# A minibinder against Mycoplasma ribosomal protein bS6

Target, small ribosomal subunit protein bS6: MSKYEIMIVVDGRLSEPDARLNISNLISLFETLPNYEEKVVFQDNLAYPIKKTKVGHRFILNFDLEDVSVLAEFNRLALLNKHILRHLVINESKDRSFRAKNNLKKIRDYEIRQEKYRVWLENKPPKPLGNS

Starting binder, 93 residues: SDFVDYVRDLLDEPNPDVDEIEAFIMDQLMGAYDDLEDAVEDRDPEGLERVRRDLQAHLEVADIMESLGVGERFAPRLEYMAEAMLERVYIHQ

The two are predicted to dock like this:
């Protein structure tokens, strides 16, 4: 069982009740999970403007999760929702093993790309100092 | 940043392999995602600042790709993901 946090930024042009209603189906996926907590800041300032708006309703959900299949459903539904400006799922437990046993080609390709970058970094010319 | 410089070099090649360049960019973004998870769990403000700079570099890469007319579906996705992560950095500062 791992600890998760989900951020959902909802279009600030919706009223507070409409924003909550808009994502109620997403919240329902998680609201019965162990240690579920919900925080919201309505009309929160955004770090970066999104689609000409600088304000959004920021929902933060925290919970414990064992069966991660619900996260795929959340991501699918969130991407279909035109009023969700941004969303992010974070695994707060440090169980991020790279042992993807069923995709050895993907792991090898990653390692090759990383090695190319490492070689480039080692062989790049020194950056010239700026003229002042 | 070195990341931005490397991507520019790759895109400047004759007949660049855009799919491979996109895959590399995603590798780096996933690394920034892992670093964000670490910085949040460890309550590490220096780590959060490093992640913020990496994510801003990803936004710069998205802009470069858009200006060159490459990765037309990828660049908006990169922007979306990087900005979502930047919003997350913001709330943990």
């Amino acid at each position: 069982m791992s600890k998760y946090e989900i951020m959902i930024v909802v279009d600030g042009r919706l009223s507070e009740p409409d924003a909550r209603l808009n994502i109620s189906n997403l919240i329902s996926l998680f609201e019965t999970l162990p240690n579920y907590e919900e925080k919201v800041v309505f009309q929160d300032n955004l770090a970066y403007p999104i689609k000409k708006t600088k304000v959004g309703h920021r929902f933060i959900l925290n919970f414990d999760l064992e069966d991660v299949s619900v996260l795929a459903e959340f991501n699918r539904l969130a991407l279909l929702n035109k009023h969700i400006l941004r969303h992010l799922v974070i695994n707060e437990s440090k169980d991020r093993s790279f042992r993807a046993k069923n995709n050895l080609k993907k792991i090898r390709d990653y390692e090759i790309r990383q090695e190319k970058y490492r070689v480039w970094l080692e062989n790049k010319p020194p950056k010239p100092l700026g003229n002042s | 940043s070195d990341f931005v410089d490397y991507v520019r070099d790759l895109l400047d090649e004759p007949n660049p392999d855009v799919d491979e360049i996109e895959a590399f960019i995603m590798d780096q973004l996933m690394g920034a995602y892992d670093d964000l998870e670490d910085a949040v769990e460890d309550r590490d403000p220096e780590g959060l600042e490093r992640v913020r700079r990496d994510l801003q570099a990803h936004l710069e890469v998205a802009d470069i790709m858009e200006s060159l007319g490459v990765g037309e579906r990828f660049a908006p996705r990169l922007e979306y993901m990087a900005e979502a992560m930047l919003e997350r950095v913001y709330i943990h500062q």

The site has two parts. Binder helix 4 and the end of helix 2 cover the target's strands and loops, where hydrophobic Met7, Leu88 and Ile90 lie among charged residues. Helix 1 and the start of helix 2 meet a helical stretch carrying target Arg113, Tyr117 and Trp120.

All structures and binding effects here are computed predictions, not experimental findings. Each design is built on the running best, initially the starting binder.

## Helices 4 and 2 across the site

Design 1 changes Glu87 to Met in helix 4. With it in place, predicted binding falls. The glutamate rests against target Met7, Leu46 and Ala47, hydrogen-bonds to the backbone of Ala47 and Tyr48, and pairs with Arg58. Methionine cannot supply those polar bonds, but the variant has no reliable pose, so the cause is uncertain.

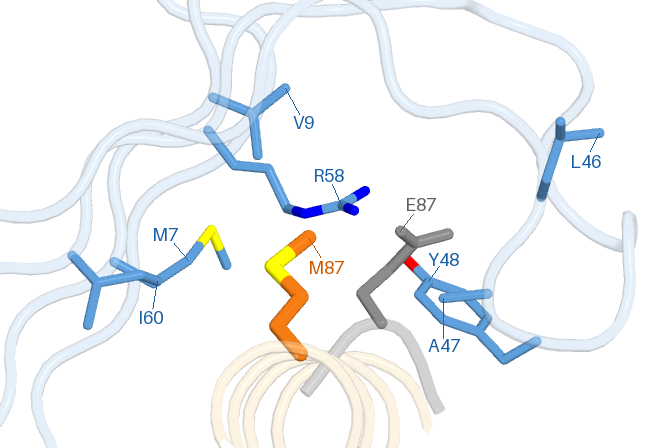
Glu87 to Met near target Met7, Ala47, Tyr48 and Arg58, with the old side chain gray, the new one orange and target residues blue. Only one of the repeated predictions is pictured each time, with dashes for its possible hydrogen bonds; the text counts only contacts that most of the models share.

Design 2 changes Glu37 to Gly in helix 2 and Tyr80 to Arg in helix 4. Predicted affinity stands about level with that of the running best, which is retained. Glu37 touches target Ile90, Asn91 and Arg96, and Tyr80 lies along target Leu85, Arg86 and His87. Neither replacement keeps a steady contact, so the contacts alone do not explain the tie.

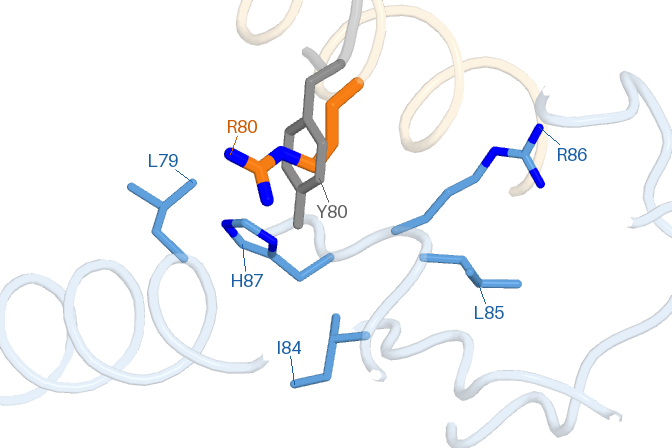
Tyr80 to Arg beside target Leu85, Arg86 and His87.

Design 3, Asp38 to Glu in helix 2, leaves a weaker predicted binder. The salt bridge to target Arg96 disappears and the pose shifts, costing packing against target Ile90 and Lys94. Since the charge is unchanged, side-chain length probably matters here.

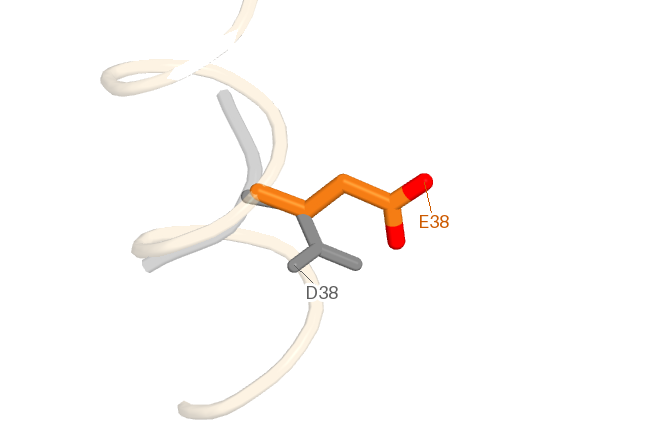
Asp38 to Glu, with the old binder laid onto the new pose.

Design 4 tests Gln28 to Lys in helix 2. Predicted verdict: loss. The glutamine hydrogen-bonds to target Gln114, and the variant cannot be placed with confidence. A neutral amide may suit this partner better than a longer, positive side chain.

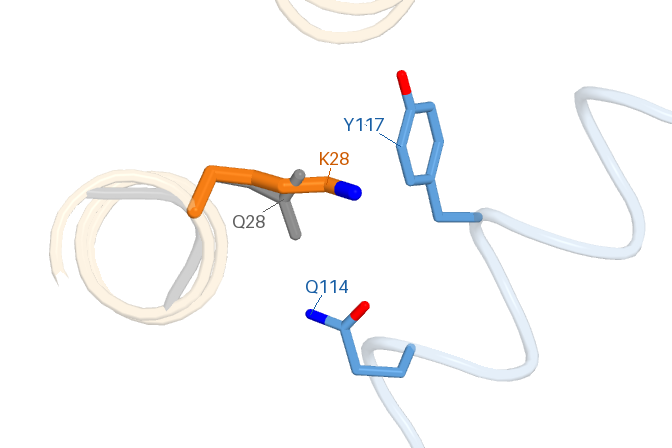
Gln28 to Lys, laid onto the earlier pose, near target Gln114 and Tyr117.

Design 5 changes Glu87 to Leu, and the expected effect is that binding gets neither stronger nor weaker. Leucine gives up the polar bonds and nestles against target Met7, Tyr48 and Arg86. Hydrophobic packing may compensate, in a way that flexible methionine apparently does not. Glu87 stays.

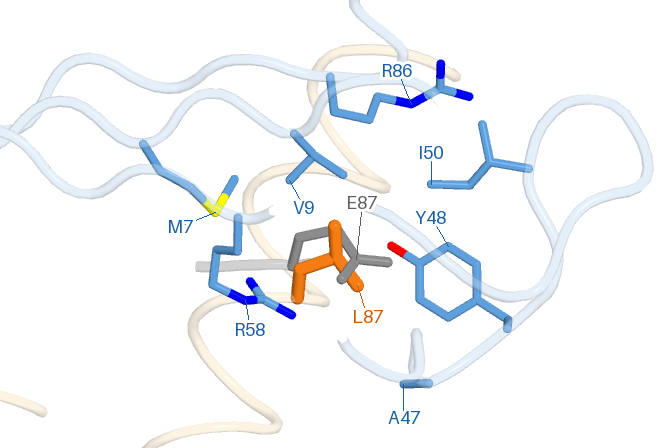
Glu87 to Leu among target Met7, Tyr48, Arg58 and Arg86.

## Helix 2 beside target Ile90

Design 6 changes Val40 to Asn. With it in place, modelled binding falls. Neither residue steadily touches the target, yet the pose shifts and packing is lost at target Met7, Ile90 and Lys94. The effect looks indirect, perhaps through disturbance of the binder's own structure.

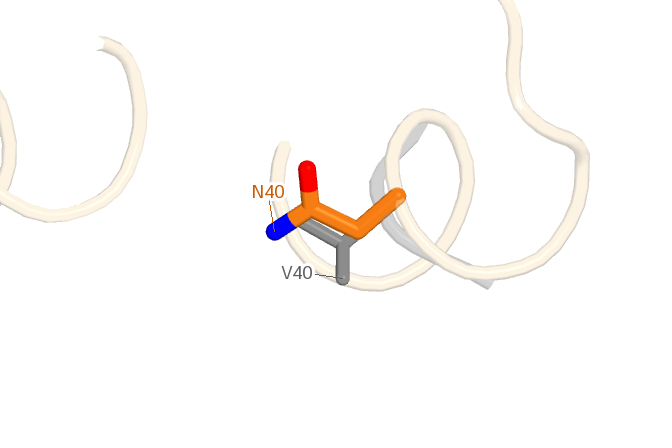
Val40 to Asn, with the old binder laid onto the new pose.

Design 7 changes Glu37 to Ala. Predicted affinity stands far above that of the running best, and the change is carried forward. Alanine only grazes target Ile90, Asn91 and Arg96, where glutamate offers packing, a backbone hydrogen bond and a salt bridge. Elsewhere, binder Glu87 gains a backbone hydrogen bond to target Arg58.

The contacts do not readily explain so large a gain. A small, helix-favoring residue may avoid the cost of holding a charge against hydrophobic target Ile90.

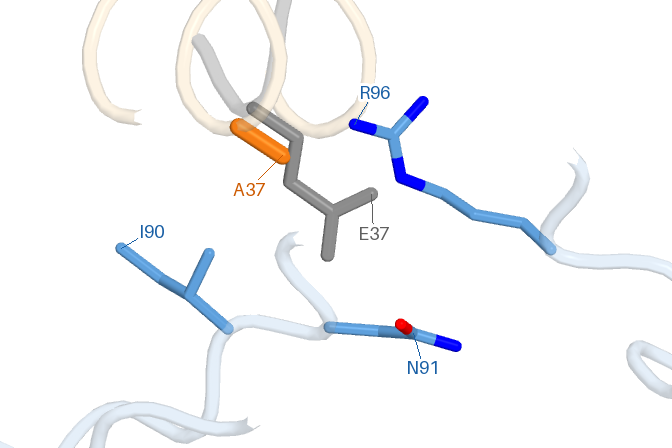
Glu37 to Ala facing target Ile90, Asn91 and Arg96.

Design 8, Tyr33 to Ala in helix 2, leaves a much weaker predicted binder. In the running best, the tyrosine leans on target Ile90 and hydrogen-bonds to the backbone of Val89 and Asn91. Alanine keeps none of this, suggesting that the ring and hydroxyl anchor the helix to the strand.

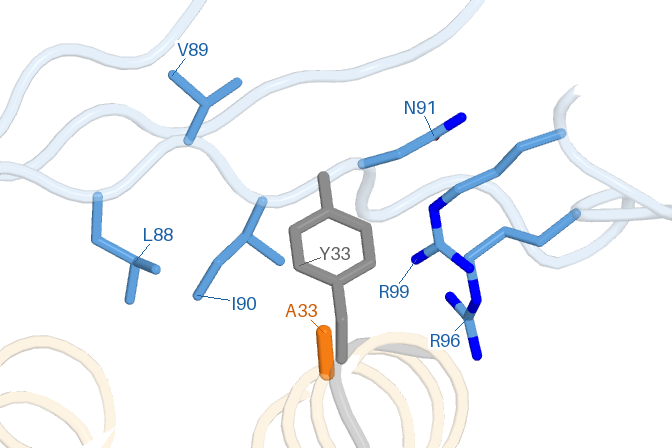
Tyr33 to Ala beside target Val89, Ile90 and Asn91.

Design 9 tests Tyr33 to Ile with Glu83 to Trp in helix 4. Predicted verdict: a large loss. Isoleucine merely brushes target Val89. Tryptophan packs against target Tyr48 and Arg86 but gives up the salt bridge to the latter. Losing the tyrosine is a plausible cause given design 8, though the two effects are not separated.

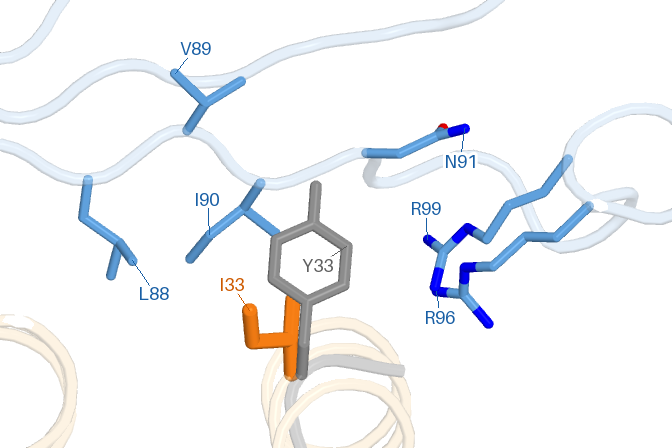
Tyr33 to Ile beside target Val89, Ile90 and Asn91.

## The target's arginines and the strand around its His87

Design 10 combines Asp34 to Gln in helix 2 with Glu87 to Met. The expected effect is much weaker binding. Asp34 pairs with target Arg96 and Arg99, and Glu87 with target Arg58. Both charges are removed and no dependable pose emerges. The result agrees with design 1, but neither change can take the blame alone.

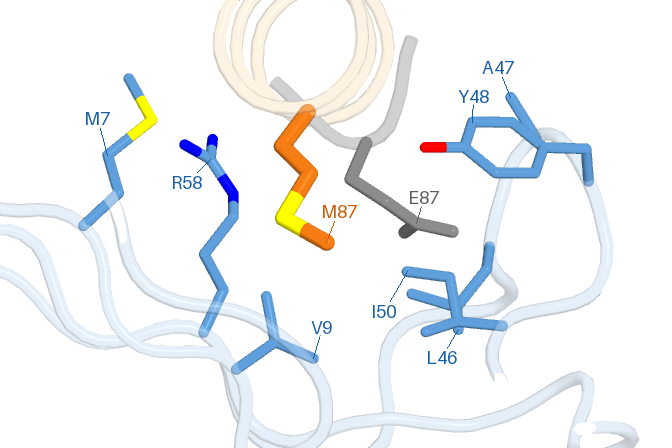
Glu87 to Met near target Met7, Leu46, Ala47 and Arg58.

Design 11 changes Asp27 to Arg in helix 2 and Tyr80 to Asn. With both in place, predicted binding falls sharply. Asp27 rests on target Tyr110 and pairs with Arg113, which an arginine might repel. Asparagine is probably too small to replace the tyrosine ring. Without a trustworthy pose, both explanations remain tentative.

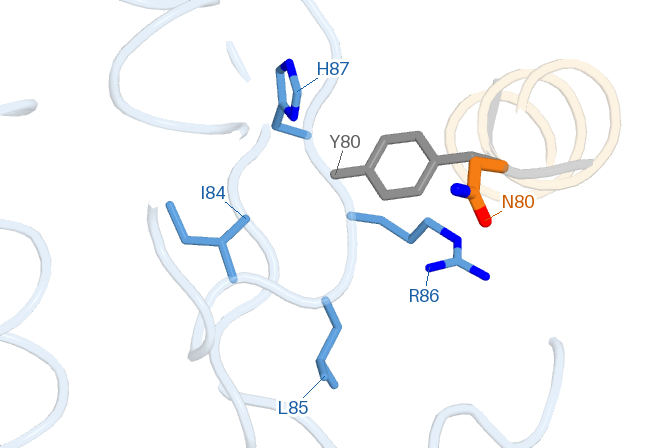
Tyr80 to Asn, laid onto the earlier pose, near target Leu85, Arg86 and His87.

Design 12 changes Tyr80 to Arg alone. Computed affinity stands far below that of the running best. Tyrosine covers target Leu85, Arg86 and His87 and hydrogen-bonds to both the backbone and side chain of that histidine. Arginine finds no lasting contact. The tie in design 2 may therefore reflect a benefit from removing binder Glu37 that offsets the lost ring.

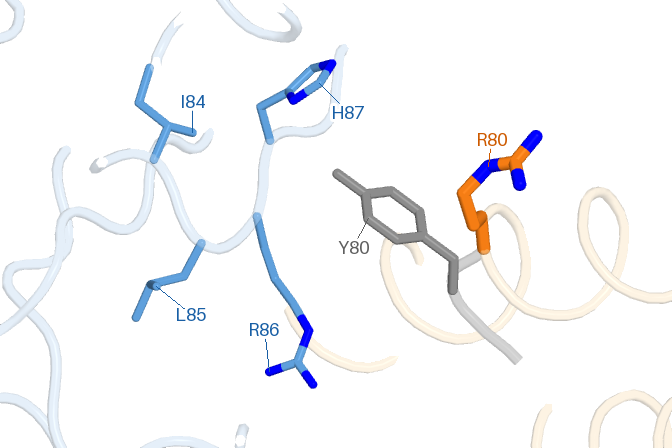
Tyr80 to Arg near target Ile84, Leu85, Arg86 and His87.

## Around target Tyr48 and the strand surface

Design 13, Ala23 to Leu in helix 2 with Leu59 to Pro in helix 3, leaves a far weaker predicted binder. Ala23 sits against target Arg113, and Leu59 against target Tyr48. The variant has no reliable placement. Leucine could crowd the first site and proline could disrupt helix 3, but this pair cannot distinguish the two.

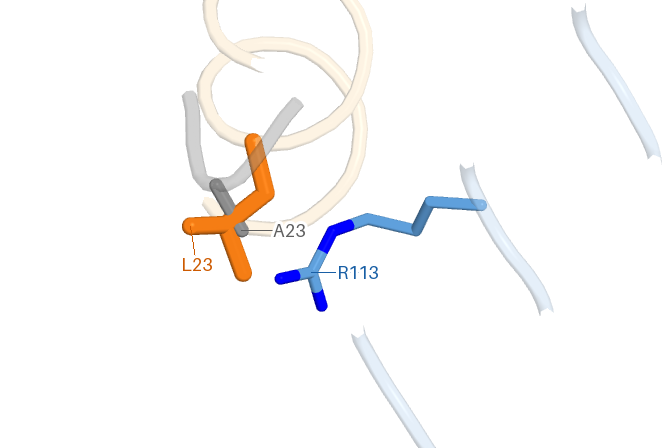
Ala23 to Leu, laid onto the earlier pose, beside target Arg113.

Design 14 tests Glu83 to Ser. Predicted verdict: gain, and this becomes the running best. Serine replaces the salt bridge to target Arg86 with a hydrogen bond and touches target Tyr48. Binder Glu79 now packs against that tyrosine and hydrogen-bonds to it, while binder Leu86 loses contact with it. The shorter side chain may let helix 4 fit this loop better.

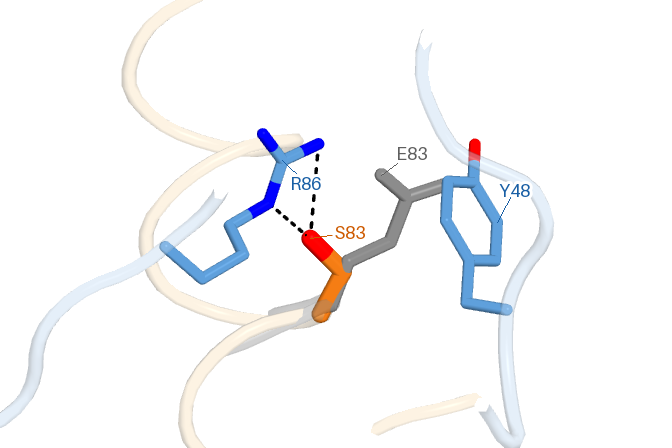
Glu83 to Ser with target Tyr48 and Arg86.

Design 15 combines Glu41 to Arg in helix 2 with Arg88 to Val in helix 4. The expected effect is stronger binding, and both are carried forward. Arg41 lies against target Glu92 and Lys94, which the glutamate hardly reaches, although it also nears the like charge of target Arg96. Val88 gives up a salt bridge to target Glu5, keeps contact with target Leu88 and Ile90, and adds Met7.

Binder His92 also gains a hydrogen bond to target Glu5. Better charge matching at position 41 and a better hydrophobic fit at 88 are both plausible, and neither is isolated.

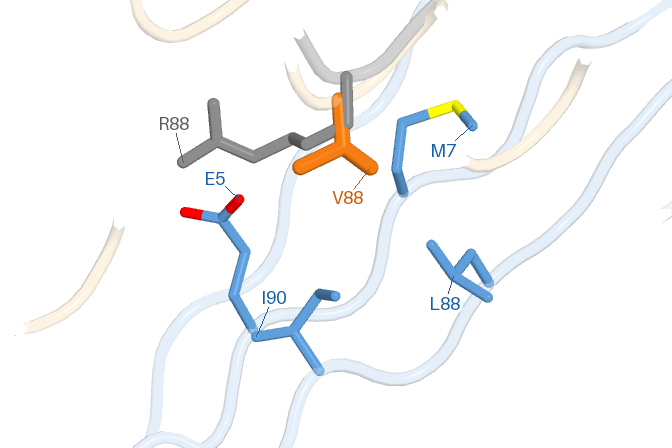
Arg88 to Val among target Glu5, Met7, Leu88 and Ile90.

Design 16 changes Leu59 to Pro alone. With it in place, predicted binding falls steeply. Leucine touches target Tyr48, whereas the proline variant yields no dependable pose. Proline lacks the backbone hydrogen that a helix uses for bonding, so damage to helix 3 is a likely cause.

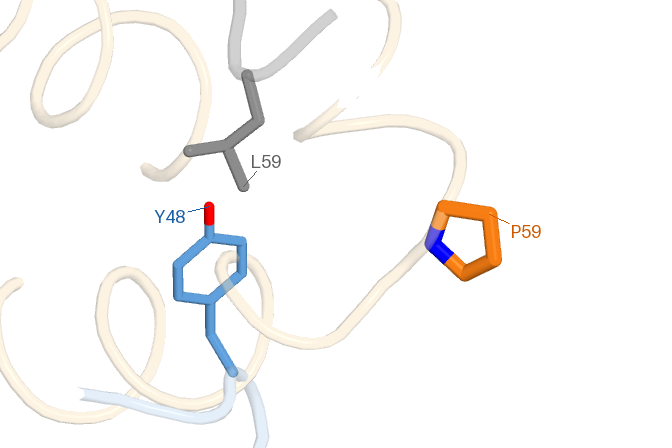
Leu59 to Pro, laid onto the earlier pose, beside target Tyr48.

## The helix 2 aspartates and helix 3

Design 17 changes Asp34 to Gly. Predicted affinity stands about level with that of the running best, so Asp34 stays. Glycine loses the salt bridges to target Arg96 and Arg99 but preserves the backbone hydrogen bond to Arg96. Those bridges appear to add little net benefit.

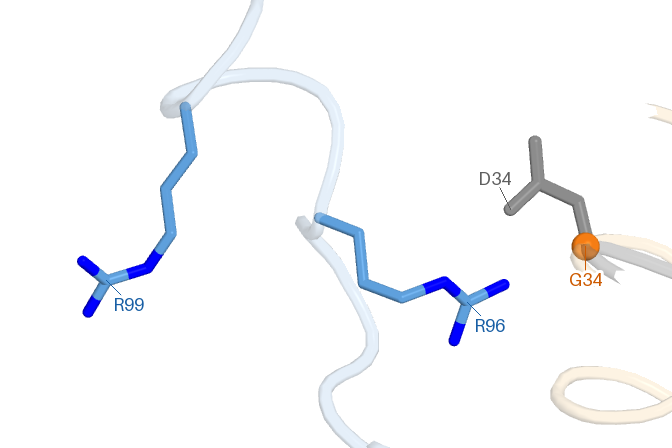
Asp34 to Gly near target Arg96 and Arg99.

Design 18, Asp27 to Asn with Leu59 to Phe, leaves a binder predicted to be about equally good, and is not adopted. Asparagine stays against target Tyr110 and meets target Arg113 with a hydrogen bond in place of a salt bridge. Phenylalanine takes over leucine's contact with target Tyr48. Each seems to preserve the old residue's role.

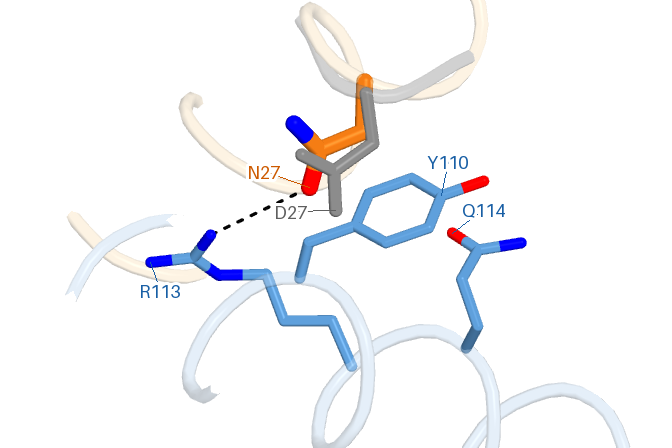
Asp27 to Asn near target Tyr110, Arg113 and Gln114.

Design 19 combines Asp34 to Tyr with Leu59 to Ile. Binding is expected to get neither stronger nor weaker, and neither change is kept. Tyrosine exchanges the aspartate's polar bonds for packing against target Arg96 and Phe98, while isoleucine still touches target Tyr48. Both positions seem to accept some variety in shape.

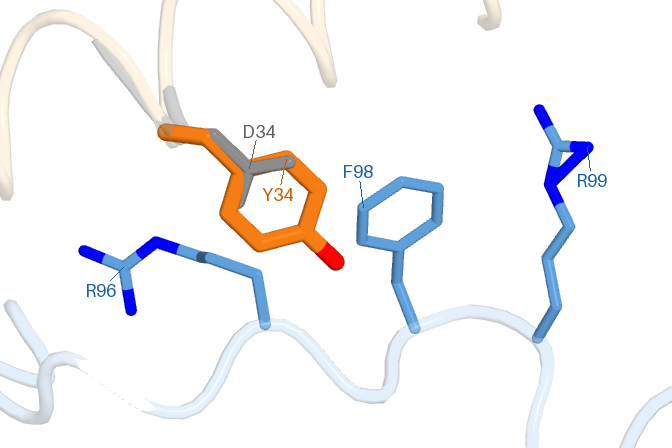
Asp34 to Tyr near target Arg96, Phe98 and Arg99.

## The whole interface

The best overall is design 15, carrying Glu37 to Ala, Glu41 to Arg, Glu83 to Ser and Arg88 to Val. Its interface is modelled with confidence, and its predicted binding is far stronger than that of the starting binder.

Final binder: SDFVDYVRDLLDEPNPDVDEIEAFIMDQLMGAYDDLADAVRDRDPEGLERVRRDLQAHLEVADIMESLGVGERFAPRLEYMASAMLEVVYIHQ

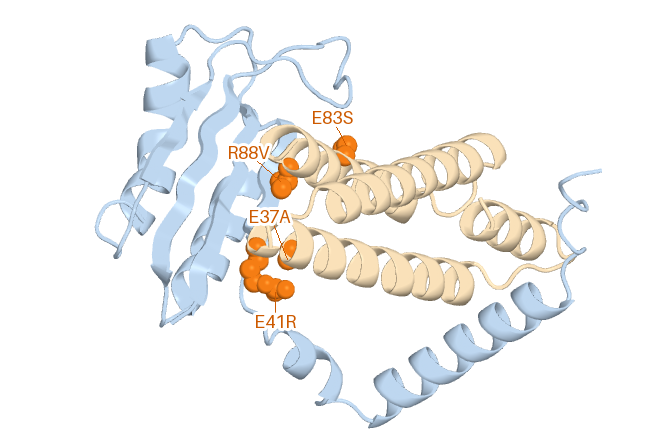
The final complex, with the target pale blue, the binder pale orange and side chains that differ from the start as orange spheres.

The predictions favor tyrosines at binder positions 33 and 80, where they combine packing with hydrogen bonds to the target's backbone. They favor small residues over glutamate at 37 and 83, namely alanine and serine, even at the cost of salt bridges. Arg41 and Val88 are favored as a pair, facing target Glu92 and the hydrophobic strand surface respectively.

Binder position 87 accepts glutamate or leucine, and position 34 tolerates very different side chains. In the combinations tried, 59 accepts leucine, isoleucine or phenylalanine against target Tyr48, and 27 accepts aspartate or asparagine against target Arg113. The predictions argue against replacing either anchoring tyrosine, and against binder Pro59, Met87, Lys28, Glu38 and Asn40.